Interviewer: How does the starting nanobody sit on its target, the UPF0235 protein FJM51_12160 from Paracoccaceae?

The target sequence is: MARQPPAPTAPRPWKEVPGGVELAVRLTPRGGRAAIDGLAEAGGQPVLRVRVSAPPVEGAANAALIACLSDLLGLPRSAITLLAGERARVKRLRLLAPGIAERLEAIAAGL

The starting design is: EVQLVESGGGVVQPGGSLRLSCVASRIIVSRRSMAWYRQTPGNQRDWLATIARNGRLFYADSVKGRFTVSRDNAKNTVYLQMNSLRPEDTALYYCRDIILLYWGQGTLVTVSS

Here is the predicted structure of the unmutated complex.
Amino acid sequence: MARQPPAPTAPRPWKEVPGGVELAVRLTPRGGRAAIDGLAEAGGQPVLRVRVSAPPVEGAANAALIACLSDLLGLPRSAITLLAGERARVKRLRLLAPGIAERLEAIAAGL
Amino acid sequence: EVQLVESGGGVVQPGGSLRLSCVASRIIVSRRSMAWYRQTPGNQRDWLATIARNGRLFYADSVKGRFTVSRDNAKNTVYLQMNSLRPEDTALYYCRDIILLYWGQGTLVTVSS
Repeated sequence: MARQPPAPTAPRPWKEVPGGVELAVRLTPRGGRAAIDGLAEAGGQPVLRVRVSAPPVEGAANAALIACLSDLLGLPRSAITLLAGERARVKRLRLLAPGIAERLEAIAAGL
Repeated sequence: EVQLVESGGGVVQPGGSLRLSCVASRIIVSRRSMAWYRQTPGNQRDWLATIARNGRLFYADSVKGRFTVSRDNAKNTVYLQMNSLRPEDTALYYCRDIILLYWGQGTLVTVSS
């Protein structure tokens, strides 16, 4: 019986927490149609690159990010909390839902 | 503009099967991560399954073992094979390019006796 261990998983922009994950995002406002642009690093930490069409007014861009993640991951907006980076391009969010890490892995596997 | 057209929905008895199709234009499905979602009235759309660009398959726990996502690159089409259908699978079903965040019109599946 031949067995091969899986390849190591690249660092992910989320870490598991009770009930969900904490996700790091680098947000580009006024970026045209909303999209996931890939993986990157910010300050040596992995981030998910997200662009939204909303202008770079703090409330509008943050609301658009939450709406984008809600649609992308199939979560109510109430399951998504901005933890840090309200005025910064790099945001940290908490996402609380069963199986959310697997949903995020499905996205990362396509990047 | 990208267009995604879902079809294959209909009325089916519990325990039955359906195959949904999602025909894409202006994107190449073999170069994309494509996903299926469903929605019941008054609820958020729920993720069901993804076929990633690299070919990896992911499923929500609620459909593992019953649903299979696949694609036909020659037809630029993504499929959702749904087996052992239950009344709680009654919903409007959508496919999507998970990276570009587009929604189609959906195809209705009704599971009832």

Designer: Every structure and binding effect here is computed, not measured. Numbering runs sequentially along each chain, without an antibody scheme. The binder's CDR2 lies along the target helix from E102 to G110, while CDR3 reaches target R33 to I36, D71, L72 and I107. The framework joins in, with W47 against target R103, W103 against target D71, and Y37 hydrogen-bonded to the backbone of target L72.

Interviewer: In CDR3, L100 only grazes target R33, A34 and A35. True or false: L100T changes binding very little.

Designer: True, as predicted, so the starting design stays. T100 makes a backbone hydrogen bond to target R33, and the leucine side chain seems dispensable.

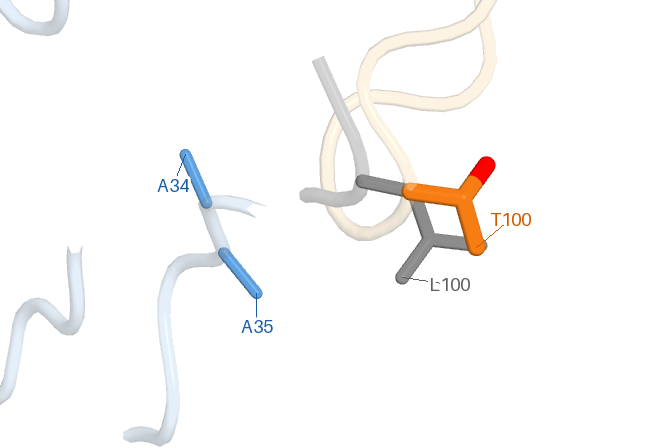
L100T beside target A34 and A35, with the old side chain gray, the new one orange and target residues blue. Dashes in these pictures mark polar contacts in a single prediction; some don't hold up in repeat predictions, and the text doesn't count them.

Interviewer: R56 in CDR2 forms a salt bridge with target E105, and I98 in CDR3 rests on target I107. Does R56E with I98T favour binding or disfavour it?

Designer: It strongly disfavours predicted binding, and no reliable pose emerges. Glutamate may repel E105 and threonine may weaken a hydrophobic contact, but the effects cannot be separated.

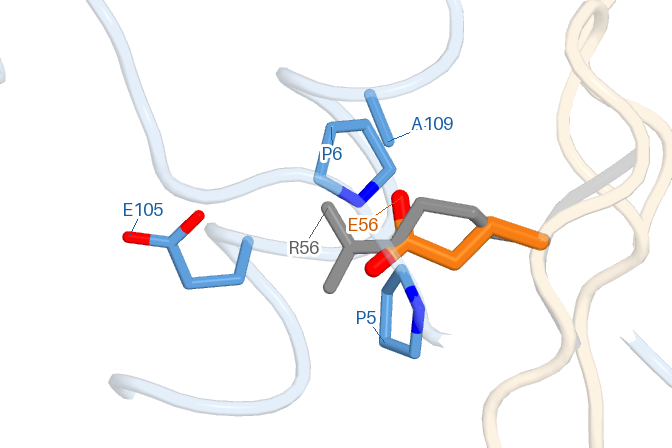
R56E with target P5, P6, E105 and A109.

Interviewer: F58 in CDR2 covers target E102, E105, A106 and A109. Can you help me understand how F58S affects recognition?

Designer: Predicted recognition suffers badly, and the binder's placement becomes uncertain. Serine probably cannot replace a broad ring lying across successive helix turns.

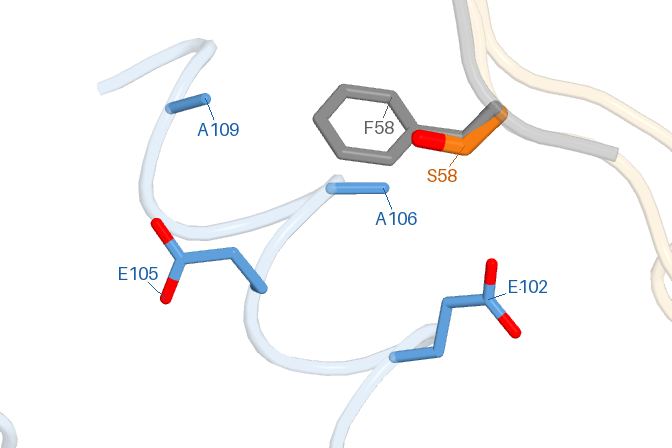
F58S with target E102, E105, A106 and A109.

Interviewer: L101 in CDR3 sits against target A34 and L72. Your verdict on L101W: tighter, looser or the same?

Designer: Much looser in the prediction, with no convincing pose. Tryptophan is probably too bulky for the space between that loop and helix.

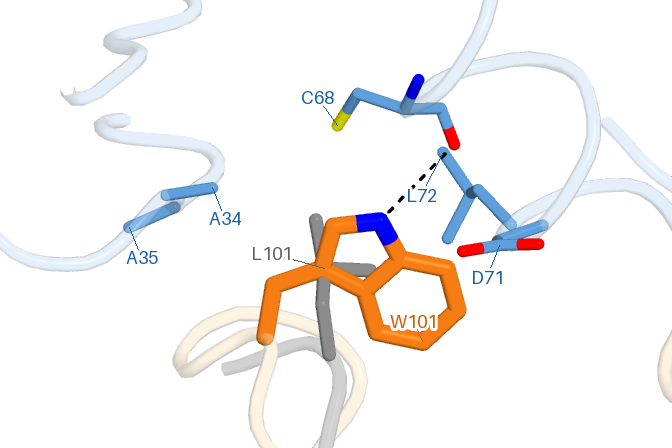
L101W with target A34, A35, C68, D71 and L72.

Interviewer: A52 in CDR2 touches target A109, while I99 in CDR3 pairs backbones with target I36 and contacts L111. Is the mutant with A52I and I99T a stronger binder or a weaker one?

Designer: A stronger one, by prediction, and it becomes the running best. I52 reaches target G110 as well as A109, while T99 keeps the backbone bond but leaves L111. Fuller helix coverage may help, though neither mutation is tested alone.

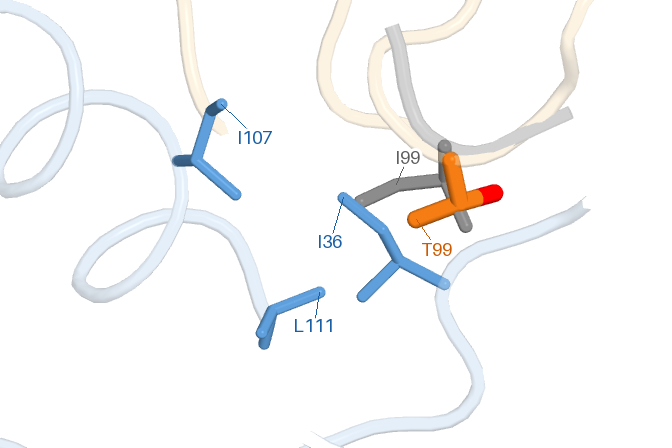
I99T with target I36, I107 and L111.

Interviewer: R32 in CDR1 has no lasting target contact. Up, down or flat: binding after R32T?

Designer: Predicted binding is up, and R32T is carried forward. T32 makes no steady contact either. Elsewhere, binder Q44 gains a hydrogen bond to target S70 and binder R96 a salt bridge to target D71, while bonds to target G110 and L111 disappear. No direct contact explains the gain.

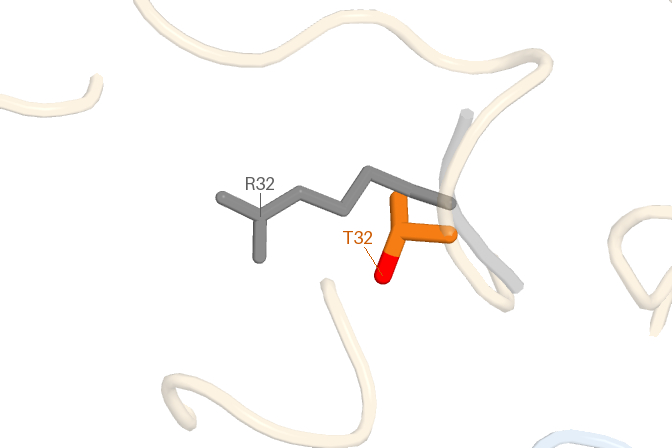
R32T, with no target residue close enough to draw.

Interviewer: Y102 in CDR3 leans on target R33. True or false: compared with the running best, Y102L changes binding very little.

Designer: False; modelled binding deteriorates. Leucine hardly reaches R33, and binder L100 and L101 lose their backbone bonds to it. The flat ring may hold that arginine in position.

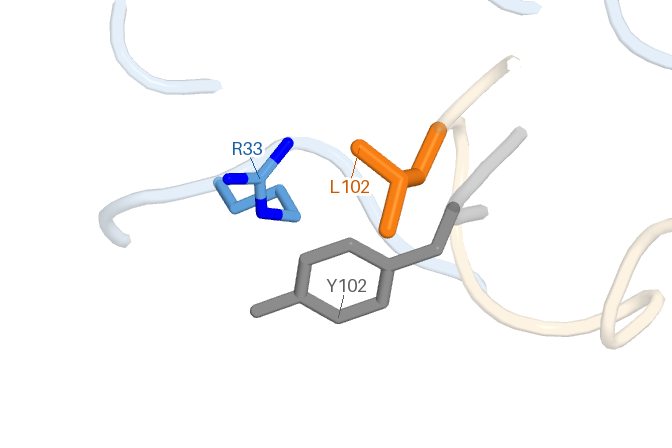
Y102L with target R33.

Interviewer: Binder I52 lies against target A109 and G110. Does I52Q favour binding or disfavour it?

Designer: It disfavours predicted binding. Glutamine hydrogen-bonds to the backbone of target E105 and A106, but the earlier packing goes, and binder F58 loses A109. Close fit seems worth more here than added polar bonds.

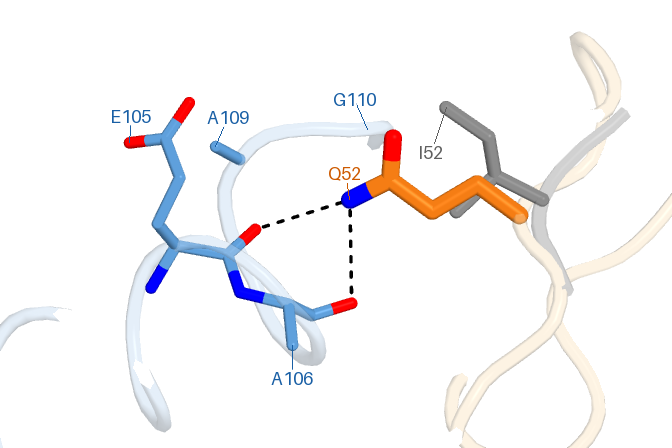
I52Q with target E105, A106, A109 and G110.

Interviewer: Binder R56 now just brushes target E105 and A109, while binder L101 contacts target A34 to I36 and bonds through its backbone to R33. What do R56Y and L101D together do to recognition?

Designer: Recognition is predicted to suffer greatly, and no pose is trustworthy. Burying aspartate's charge in a hydrophobic spot is a plausible cause, though the tyrosine may contribute.

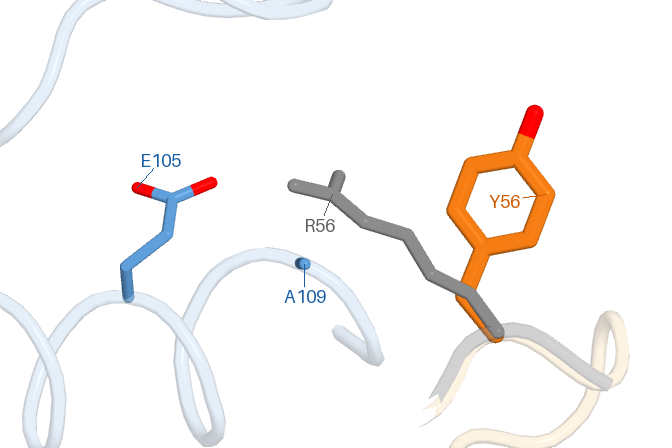
R56Y, laid onto the earlier design's pose, with target E105 and A109.

Interviewer: Binder L100 has a backbone bond to target R33. Tighter, looser or the same with L100R?

Designer: Looser, as computed. R100 only skims target R33 and A34, and both it and binder L101 lack the backbone bonds to R33. Repulsion between the arginines could be responsible.

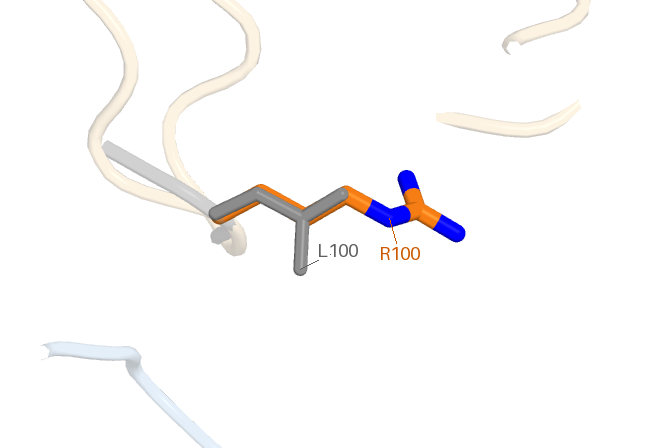
L100R, with no target residue near enough to draw.

Interviewer: Binder I52 contacts target A109 and G110, and binder T99 pairs backbones with target I36. Which describes I52T with T99I: stronger than the running best, or weaker?

Designer: Stronger, by prediction, and both are kept. T52 preserves the helix contacts, and the restored I99 keeps its backbone bond and regains target L111. Salt bridges form from binder D46 to target R103 and from binder R56 to target E105, although R56 also nears the positive target R12. The recovered packing and charge pairs may share the credit.

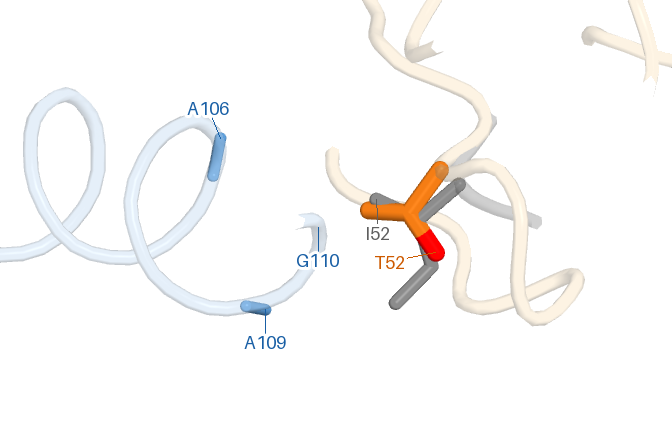
I52T with target A106, A109 and G110.

Interviewer: S33 in CDR1 grazes target G110, and T50 in CDR2 rests on target A106. Up, down or flat after S33L with T50W?

Designer: Sharply down, in the prediction. Both new side chains contact target A106 and I107, and W50 also reaches target R103, but the salt bridges to R103 and E105 vanish. The added bulk probably disturbs how the binder seats on the helix.

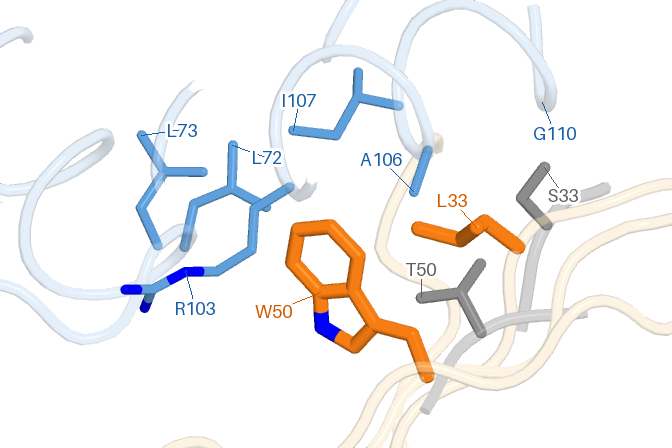
T50W and S33L with target L72, R103, A106, I107 and G110.

Interviewer: Binder I98 spans target L72 and I107, and binder L101 lies along target R33 to I36. True or false: I98V with L101V changes binding very little.

Designer: False; predicted binding deteriorates severely. V98 keeps I107 but loses L72, while V101 trades target A35 and I36 for D71 and L72. Framework bonds to target S70 and R103 also go. Shortening both side chains may leave the hydrophobic centre underfilled.

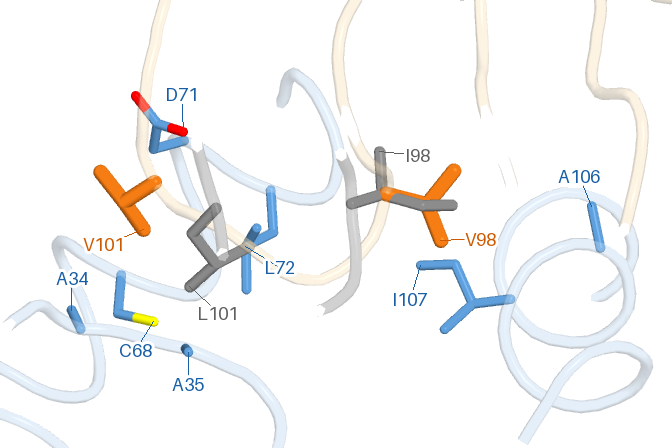
L101V and I98V with target A34, A35, D71, L72 and I107.

Interviewer: Y59 in CDR2 scarcely meets target E102, and binder L100 now only brushes target R33 to A35. Does Y59N with L100Y favour binding or disfavour it?

Designer: Neither, the prediction suggests, so the running best stays. N59 remains marginal, and Y100 makes a backbone bond to target R33. Both side chains seem peripheral.

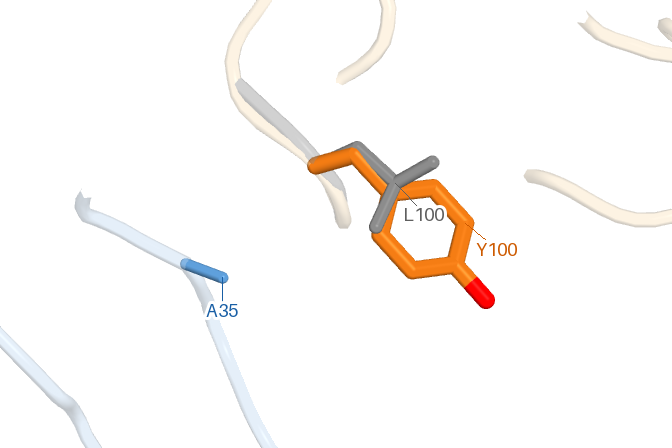
L100Y with target A35.

Interviewer: R96 in CDR3 holds target D71 by a salt bridge and a hydrogen bond, and binder L101 still lines target R33 to I36. How does R96G with L101V affect recognition?

Designer: Predicted recognition looks essentially the same, and neither is kept. G96 has no lasting contact, while binder V101 and W103 pick up target L72, perhaps compensating. Since valine is tolerated at 101 here, I98V looks the likelier problem in the double-valine mutant, though that is not proven.

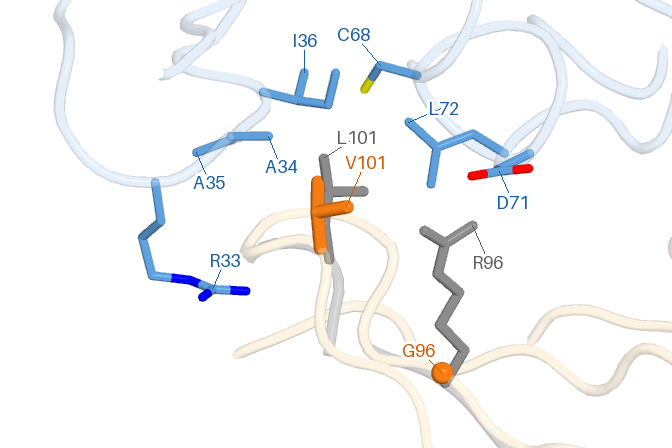
L101V and R96G with target R33 to I36, D71 and L72.

Interviewer: Binder I98 bridges target L72 and I107. Your verdict on I98L: tighter, looser or the same?

Designer: Looser, as modelled. Leucine only skims target I36, L72 and I107, and binder R96 loses its bond to the backbone of target D71. The size is unchanged, so the position of the branch probably matters.

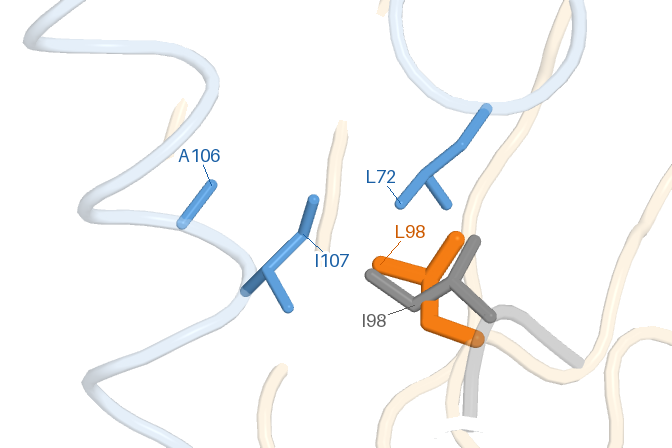
I98L with target L72, A106 and I107.

Interviewer: Binder T52 sits on target A109 and G110, and binder R96 holds target D71. Does T52S with R96N make a stronger binder or a weaker one?

Designer: A weaker one is predicted. S52 hardly reaches the helix, N96 merely brushes target L72, and framework bonds to target S70 and R103 are lost. Threonine's missing methyl may matter, but so may the change at 96.

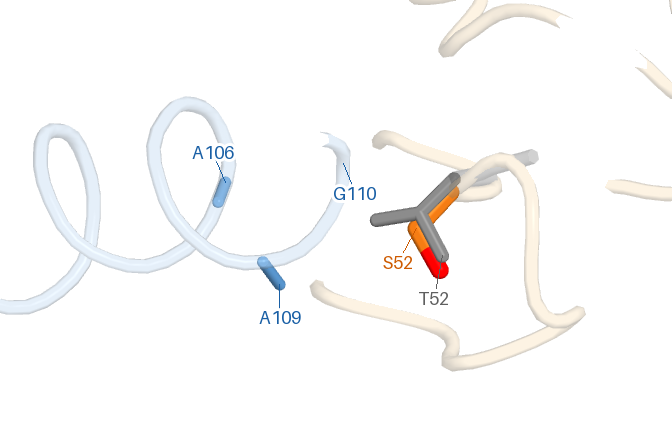
T52S with target A106, A109 and G110.

Interviewer: R53 in CDR2 hydrogen-bonds to the backbone of target G110. Up, down or flat after R53D?

Designer: Predicted binding is far down. Aspartate loses the bond and scarcely meets G110. A helix's C-terminal end exposes carbonyl oxygens, which likely welcome a positive hydrogen-bond donor and repel an acid.

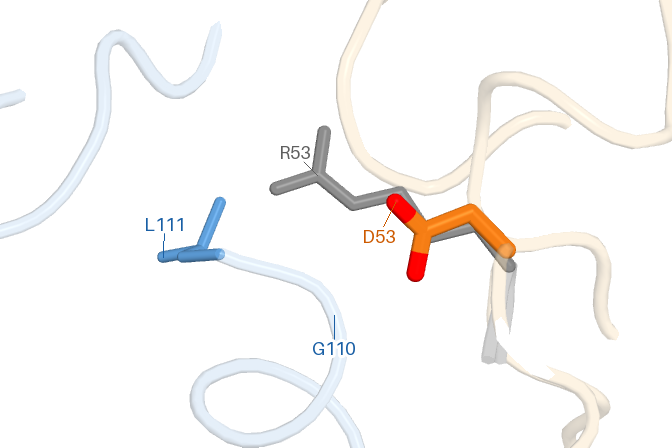
R53D with target G110 and L111.

Interviewer: Binder T52 covers target A109 and G110, while binder R56 pairs with target E105 and touches A109. True or false: T52V with R56N changes binding very little.

Designer: False; computed binding deteriorates. V52 retains only A109, N56 has no steady contact, and binder D46 loses target R103. The missing salt bridges are a plausible cause, though valine's share is unknown.

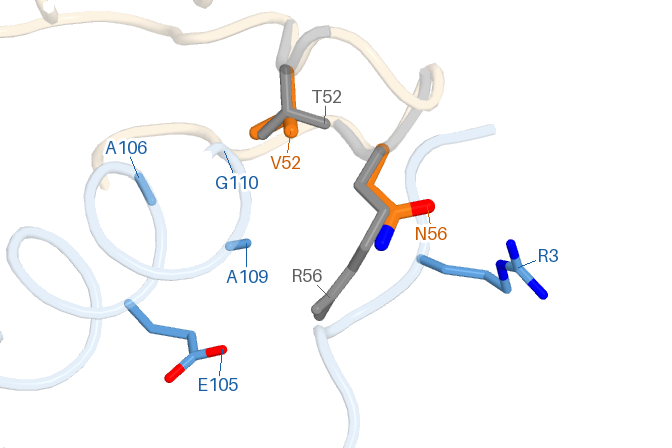
T52V and R56N with target E105, A106, A109 and G110.

Interviewer: Which design comes out best overall?

Designer: The running best formed by I52T and T99I: EVQLVESGGGVVQPGGSLRLSCVASRIIVSRTSMAWYRQTPGNQRDWLATITRNGRLFYADSVKGRFTVSRDNAKNTVYLQMNSLRPEDTALYYCRDIILLYWGQGTLVTVSS

It is predicted to bind far better than the start, with a confidently modelled interface. Because position 99 returns to isoleucine, its only net mutations are R32T and A52T.

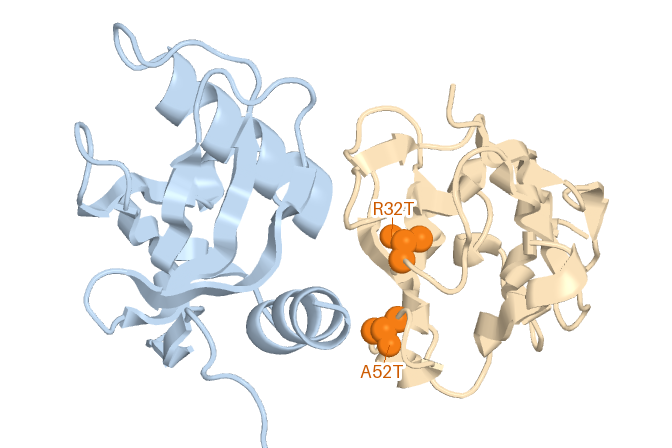
The final complex, with the target pale blue, the binder pale orange and side chains that differ from the start as orange spheres.

Interviewer: What does this target want from a binder?

Designer: Along the target's C-terminal helix, the predictions favour a binder with an aromatic F58, a compact residue such as threonine at 52, and R53 at the helix end. R56 facing target E105 looks useful, though it is never changed alone. In CDR3 they favour isoleucine at 98 between target L72 and I107, backbone pairing from 99 to target I36, a moderate aliphatic side chain at 101, and Y102 against target R33. Threonine is preferred to arginine at binder position 32, for unclear reasons.

Binder position 100 accepts threonine or tyrosine, but arginine is predicted to weaken binding. The predictions also argue against an acid at 53, glutamine at 52 and tryptophan at 101. Less certainly, because the mutations come in pairs, they discourage acids at 56 or 101 and added bulk at 33 and 50.